# Minibinder Mutations Against a Bradyrhizobium Phosphatase Domain

The target is the phosphotyrosine protein phosphatase I domain-containing protein from Bradyrhizobium, shown here as a sequence that may be one domain of it: MLTTRILRKVVRTWPQLAAAVLAILMTSVPATANEGKTIVFVCLHGVVNSQMAAAYFNRAAQERGLPYTAVSRGIDLFRSVPVRIQDGLALDGLAPANTPQQLTVDDAAAASLVVAFDQVPAERRGPAGVAYWSGIPLGIDDYEATRDQIVRRIDALIPTLADETAGQQARAPTR

The starting minibinder, 70 residues long, is the first working design: MSEQERARRELRREYKELKKRYERYMERLRRLAAQAGGPAAAAILALAREVEDLFIPVMYFFRYLEERLQ

Here is the predicted structure of the unmutated complex.
């Protein structure tokens, strides 16, 4: 019977198939396990202050080896980052952190921290809550003043994130 | 519906209309700059910067007024 011959052929090659699958699994262990955390910066249009904050944060975190990545989001999104903001970032050797994107419930749920320049609607808040940075100018009105205040807030934030990272690593000491 | 609620709805409607017009205007300026190339493109992009500088703060002001009427 045809089914008996096919079954015997599959059984005869099973050890080789199992060994190949096991070898693939052992060599395919993801080296890119995401241990990094996401910080979401939010402003009204997602193209001015949140883009500046994410770009300056990402440089500061990279320079310090912190496992954090910042993204920019908007509440009522604009399609493009203004030329003045692109130019200001470029003078500091930076670019917008990401293409303009609307803040979603999924963004808020996955975020380790949400930092907002403008009021976030309640239905788009996540378990991390929202930290508000008030009193910061609009980058389109005064780029340098806005940048300097954002960088000052980032400099205050970085040590708290470094302490959290050190505390997490201390729970698995290697001596 | 209260006078405050009617005013808030009107401000939000004007904001949405202004946002739509702004996005369309910026799209047209970007297309004109791409078509023109060279020094003409630079001049069109300089105009686009002035439009951004004017409209974005105005958009924020509409939102600020709407929030004060809650």
């Amino acid at each position: 019977m045809l089914t008996t011959r096919i079954l015997r052929k599959v059984v005869r090659t099973w050890p080789q198939l199992a060994a190949a699958v096991l070898a693939i699994l052992m060599t395919s262990v993801p080296a890119t396990a995401n241990e990094g955390k996401t910080i979401v910066f939010v402003c009204l249009h997602g193209v001015v202050n949140s883009q500046m904050a994410a770009a300056y944060f990402n440089r500061a975190a990279q320079e310090r080896g912190l496992p954090y990545t910042a993204v920019s989001r908007g509440i009522d999104l604009f399609r493009s980052v203004p030329v003045r903001i692109q130019d200001g970032l470029a003078l500091d050797g930076l670019a917008p952190a990401n293409t303009p994107q609307q803040l979603t419930v999924d963004d808020a749920a996955a975020a380790s921290l949400v930092v907002a320049f403008d009021q976030v609607p309640a239905e788009r808040r996540g378990p991390a809550g929202v930290a508000y940075w008030s009193g910061i100018p609009l980058g389109i009105d005064d780029y340098e003043a806005t940048r300097d205040q954002i960088v000052r807030r980032i400099d205050a934030l970085i040590p708290t994130l470094a302490d959290e990272t050190a505390g997490q690593q201390a729970r698995a000491p290697t001596r | 519906m209260s006078e405050q609620e009617r005013a808030r709805r009107e401000l939000r409607r004007e904001y949405k209309e202004l946002k739509k017009r702004y996005e369309r205007y910026m799209e047209r300026l970007r297309r004109l700059a791409a078509q023109a190339g060279g020094p003409a493109a630079a001049a069109i992009l300089a105009l686009a910067r002035e439009v951004e500088d004017l409209f974005i703060p105005v958009m924020y002001f509409f939102r600020y007024l709407e929030e004060r009427l809650q």

Every structure and every binding outcome below is an in silico prediction, the outcomes resting on a model's own judgement of the interface; nothing here was measured.

## M59F

Would M59F, on the binder's helix 2, be considered an affinity-maturing change?

Yes, it is predicted to mature affinity, and F59 is carried forward. M59 lies against target residues H45 and F78; F59 keeps only F78. Nearby, binder residues Y15 and K19 gain a hydrogen bond and a salt bridge to target D76, while R63 gives up its own salt bridge there. Y60 also loses a hydrogen bond to the backbone of L44. A plausible reason for the gain is that an aromatic ring suits the aromatic F78 better than a flexible thioether.

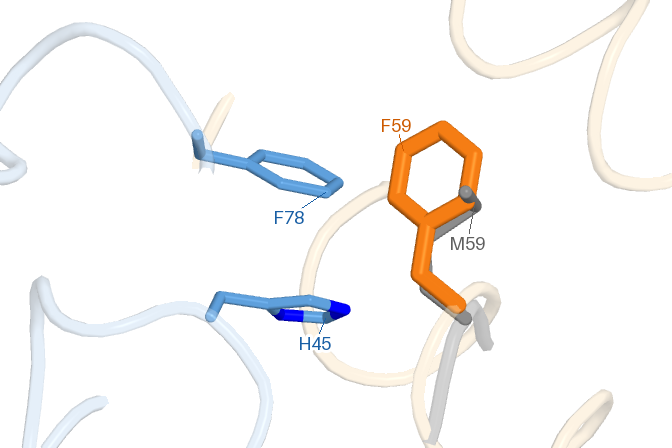
Close-up of M59F, with the old side chain in gray, the new one in orange and target residues H45 and F78 in blue. Throughout, dashed lines are the polar contacts of just the one model drawn; the text follows the consensus of the predictions, so the two can differ.

## D53E

Does D53E, also on helix 2, render the binder less effective at binding the target?

Yes, less effective, by prediction, so D53 stays. In the working design, D53 forms a salt bridge with target R84. E53 still carries a negative charge, yet it only rests against R84 and I140, with no salt bridge modelled. The extra length of glutamate probably places its charge less well here.

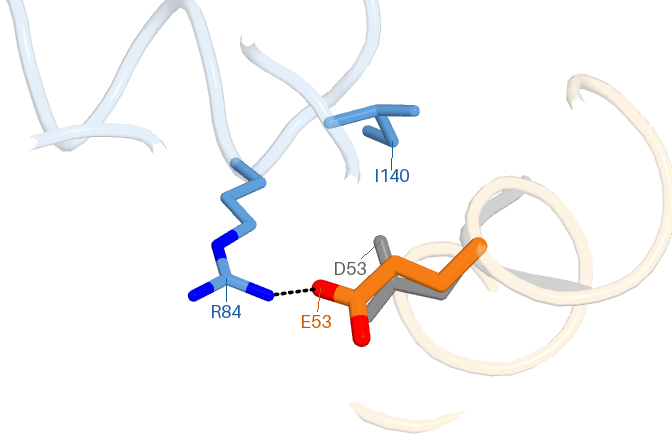
Close-up of D53E, with target residues R84 and I140.

## R63K

Does R63K improve complementarity at the interface with the target?

No, predicted binding is about unchanged, and the working design keeps R63. This helix 2 residue lies against target L44, and K63 does the same. Both side chains are long and positively charged, which likely makes them interchangeable at this spot.

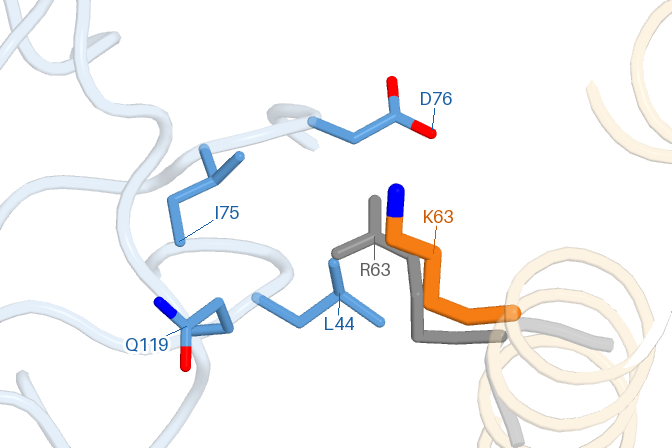
Close-up of R63K, with target residues L44, I75, D76 and Q119.

## L45M, P57V and F59W

Is it true that combining L45M, P57V and F59W, all on helix 2, would leave binding to the target unaffected?

No, predicted binding would drop sharply, and none of the three is kept. In the working design, L45 grazes V83, P57 sits against I140 and F59 against F78. For the variant, the model finds no docked arrangement it can trust, so there are no new contacts to read. Tryptophan's extra bulk at 59 may be part of the trouble, but the trio cannot be separated.

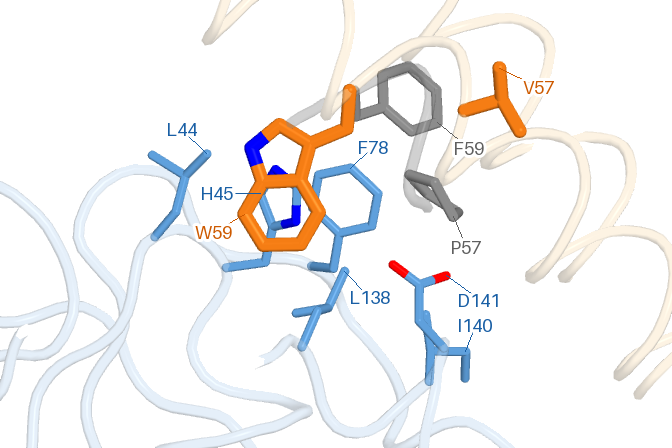
Close-up of F59W and P57V, the variant laid onto the earlier design's pose, with target residues L44, H45, F78, L138, I140 and D141.

## Y15R

What is the binding consequence of the Y15R variant for the target?

Essentially unaltered binding is predicted, and Y15 remains. On helix 1, Y15 hydrogen-bonds to target H45 and D76 and lies against D76. R15 replaces these contacts with a salt bridge to D76. Binder residue R63 regains a salt bridge to D76 too, while Y60 loses its hydrogen bond to D118. The new opposite-charge pairing with D76 probably offsets what the tyrosine gave.

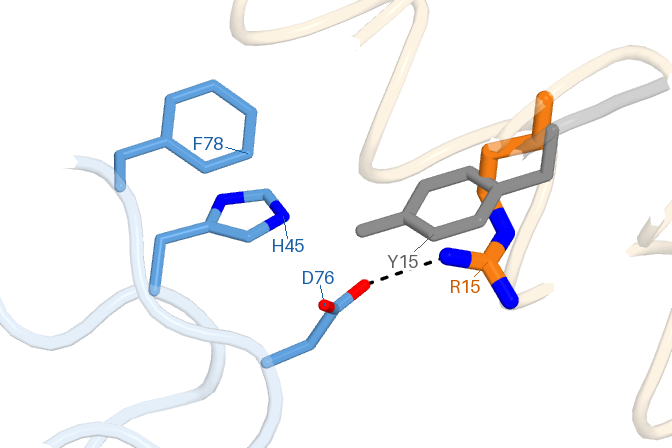
Close-up of Y15R, with target residues H45, D76 and F78.

## E23M, L45V and E52F

Classify the variant joining E23M on helix 1 with L45V and E52F on helix 2: affinity-enhancing, affinity-reducing or neutral toward the target?

Strongly affinity-reducing, by prediction; the working design is unchanged. E23 has a salt bridge with target R79, hydrogen bonds to it and contact with F78. E52 rests on P82 and hydrogen-bonds to the backbone of V83, while L45 only grazes V83. The variant has no reliable modelled pose. Methionine and phenylalanine cannot replace the lost negative charges, a likely handicap, though the blame cannot be divided among the three.

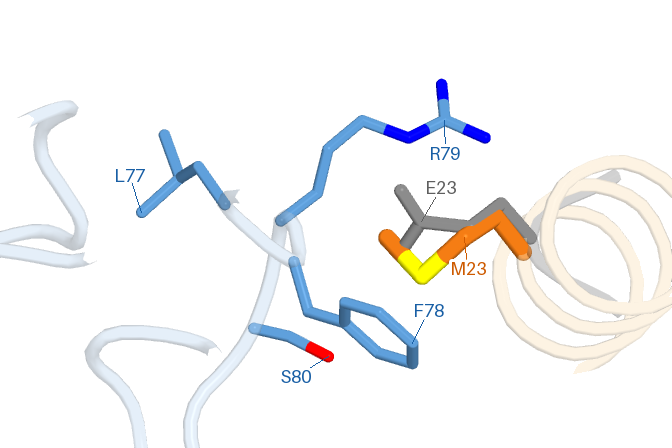
Close-up of E23M, the variant laid onto the earlier design's pose, with target residues L77, F78, R79 and S80.

## Y15D, I56L and Y60L

Would Y15D on helix 1, together with I56L and Y60L on helix 2, be considered an affinity-maturing change?

No, this combination is predicted to erode affinity severely, and it is dropped. Y15 meets H45 and D76; I56 sits against P82 and I140; Y60 touches L44, H45 and L138 and hydrogen-bonds to D118. Again the model offers no dependable pose. An aspartate facing target D76 would set like charges together, and leucine at 60 cannot make tyrosine's side-chain hydrogen bond. Either could contribute, but neither is isolated.

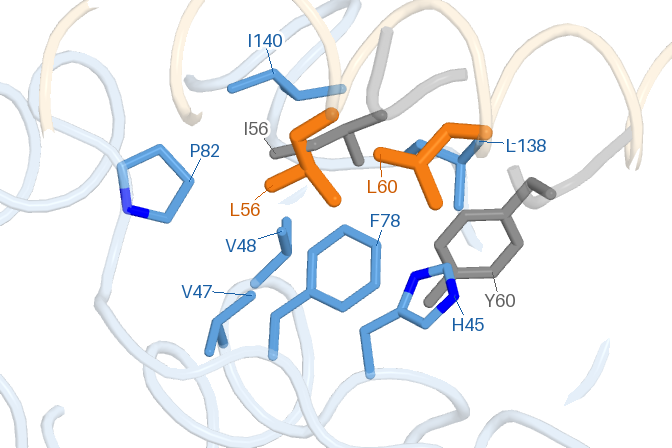
Close-up of Y60L and I56L, with target residues H45, V47, V48, F78, P82, L138 and I140.

## E23L, R24L and D53Q

Does the set E23L and R24L on helix 1, plus D53Q on helix 2, render the binder less effective at binding the target?

Yes, far less effective, as modelled, and all three original residues stay. E23 pairs with target R79, D53 pairs with R84, and R24 makes only slight contact with R79. No trustworthy pose emerges for the variant. Two negative charges that face target arginines are removed at once, a reasonable but unproven explanation for the fall.

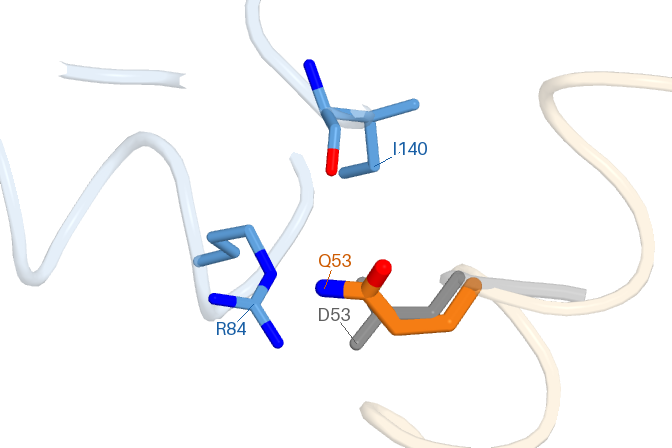
Close-up of D53Q, the variant laid onto the earlier design's pose, with target residues R84 and I140.

## E52W

Does E52W improve complementarity at the interface with the target?

No, predicted binding worsens drastically, and E52 is retained. This helix 2 glutamate sits against P82 and hydrogen-bonds to the backbone of V83. With W52 the model reaches no credible pose, this time from a single mutation. The large, rigid indole is probably too bulky for this position.

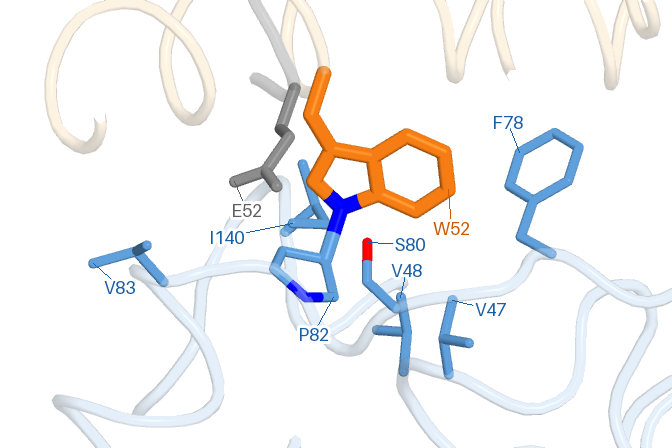
Close-up of E52W, with target residues V47, V48, F78, S80, P82, V83 and I140.

## D53W

Is it true that D53W would leave binding to the target unaffected?

No, binding would drop, according to the prediction, and D53 stays once more. W53 lies against target R84 but cannot form the salt bridge that D53 makes. Elsewhere E52 gains contact with V83 and R63 a salt bridge with D76, while R30 no longer rests on S80. As with D53E, the lost charge pairing with R84 is the likeliest reason, and the gains do not make up for it.

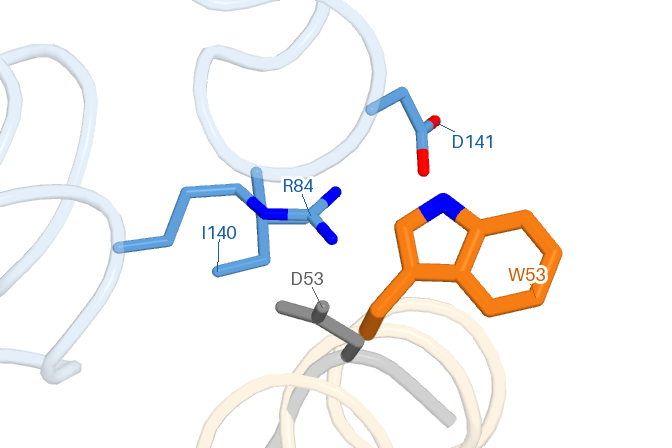
Close-up of D53W, with target residues R84, I140 and D141.

## R30Q

What is the binding consequence of the R30Q variant for the target?

Roughly unaltered binding is predicted, so R30 is left in place. On helix 1, R30 lies against target S80 and hydrogen-bonds to it. Q30 keeps the hydrogen bond and loses the rest. Since S80 is uncharged, a neutral polar side chain can plausibly serve as well as a positive one.

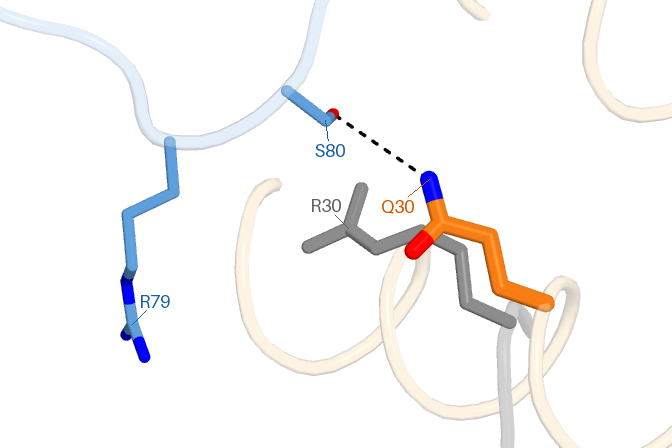
Close-up of R30Q, with target residues R79 and S80.

## R24D, A41G and A48I

Classify the variant joining R24D on helix 1 with A41G and A48I on helix 2: affinity-enhancing, affinity-reducing or neutral toward the target?

Affinity-enhancing, by prediction, and all three mutations enter the working design. R24 made only slight contact with target R79, whereas D24 forms a salt bridge with it. I48 comes into light contact with V83, where A48 had no steady contact; position 41 has none before or after. Replacing a like charge with an opposite one beside R79 is an attractive explanation, but the three were not tested apart.

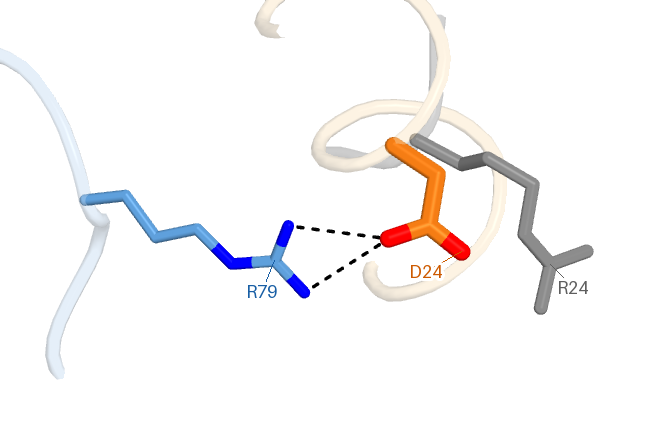
Close-up of R24D, with target residue R79.

## K19F

Would K19F, on helix 1, be considered an affinity-maturing change?

No, it is predicted to erode affinity badly, and K19 is kept. K19 has a salt bridge with target D76, a hydrogen bond to the backbone of L77 and contact with F78. F19 preserves only the F78 contact, although binder residue I56 now reaches F78 as well. Phenylalanine has no charge to offer D76, and more contact with F78 evidently does not compensate in the model.

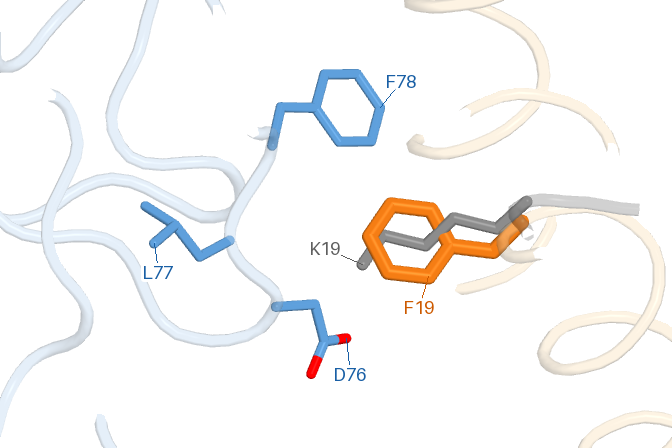
Close-up of K19F, with target residues D76, L77 and F78.

## M26V, L45N and E52Q

Does the set M26V on helix 1, plus L45N and E52Q on helix 2, render the binder less effective at binding the target?

No, more effective, by prediction, and all three are carried forward. Q52 keeps both of E52's contacts, with P82 and with the backbone of V83, as its similar size and polarity might suggest. V26 brushes S80, N45 still grazes V83, and R30 loses its contacts with S80. These changes do not explain the improvement, nor show which mutation brings it.

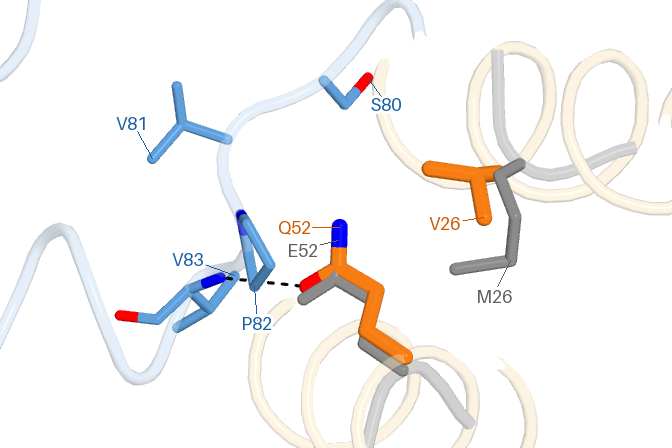
Close-up of E52Q and M26V, with target residues S80, V81, P82 and V83.

## S2T, E27D and R63H

Does combining S2T near the start of the chain, E27D on helix 1 and R63H on helix 2 improve complementarity at the interface with the target?

No, predicted binding is about unchanged, and none of the three is adopted. D27 gains a salt bridge with target R79, and R30 recovers a hydrogen bond to S80. Against that, H63 keeps contact with L44 but loses R63's hydrogen bond to the backbone of Q119, and Y60 loses its hydrogen bond to D118. Position 2 has no steady contact either way. Gains and losses may simply cancel.

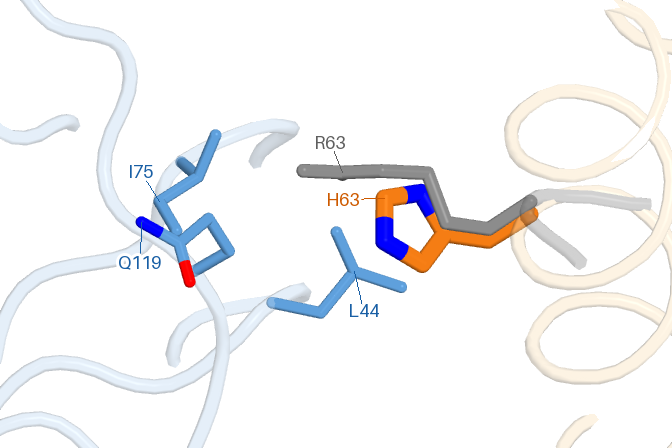
Close-up of R63H, with target residues L44, I75 and Q119.

## The final design

The last working design is the best overall, predicted to bind far better than the start. It carries M59F, R24D, A41G, A48I, M26V, L45N and E52Q: MSEQERARRELRREYKELKKRYEDYVERLRRLAAQAGGPAGAAINALIREVQDLFIPVFYFFRYLEERLQ

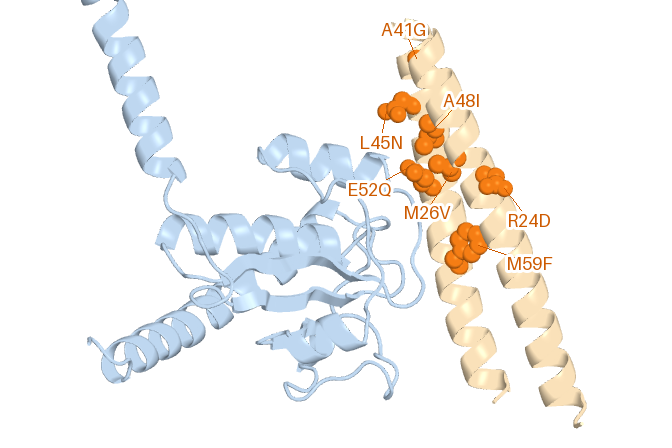
The whole final complex, target in pale blue and binder in pale orange, with the side chains that differ from the start as orange spheres.

## What this target wants from a binder

The predictions favor matching charge along the target's loop from D76 to R84. Position 19 wants a lysine that can reach D76 and the backbone of L77; an aromatic ring there is costly. Position 53 wants aspartate specifically, to pair with R84, since both glutamate and tryptophan do worse. Near R79, negative side chains look right at 23 and 24, though these positions were changed only alongside others.

Between the charges, F78 favors phenylalanine at 59. Position 52 appears to want a compact polar side chain: glutamine is tolerated within an improved set, while tryptophan alone is ruinous. Tyrosine at 60 and isoleucine at 56 are best kept, although their replacements were never tested singly.

Some positions are forgiving. Position 15 accepts tyrosine or arginine, 30 accepts arginine or glutamine, and 63 accepts arginine or lysine, with histidine tolerated in a combination. What the predictions advise against is trading a charge-pairing residue for a greasy or bulky one, even when the new side chain still touches the target.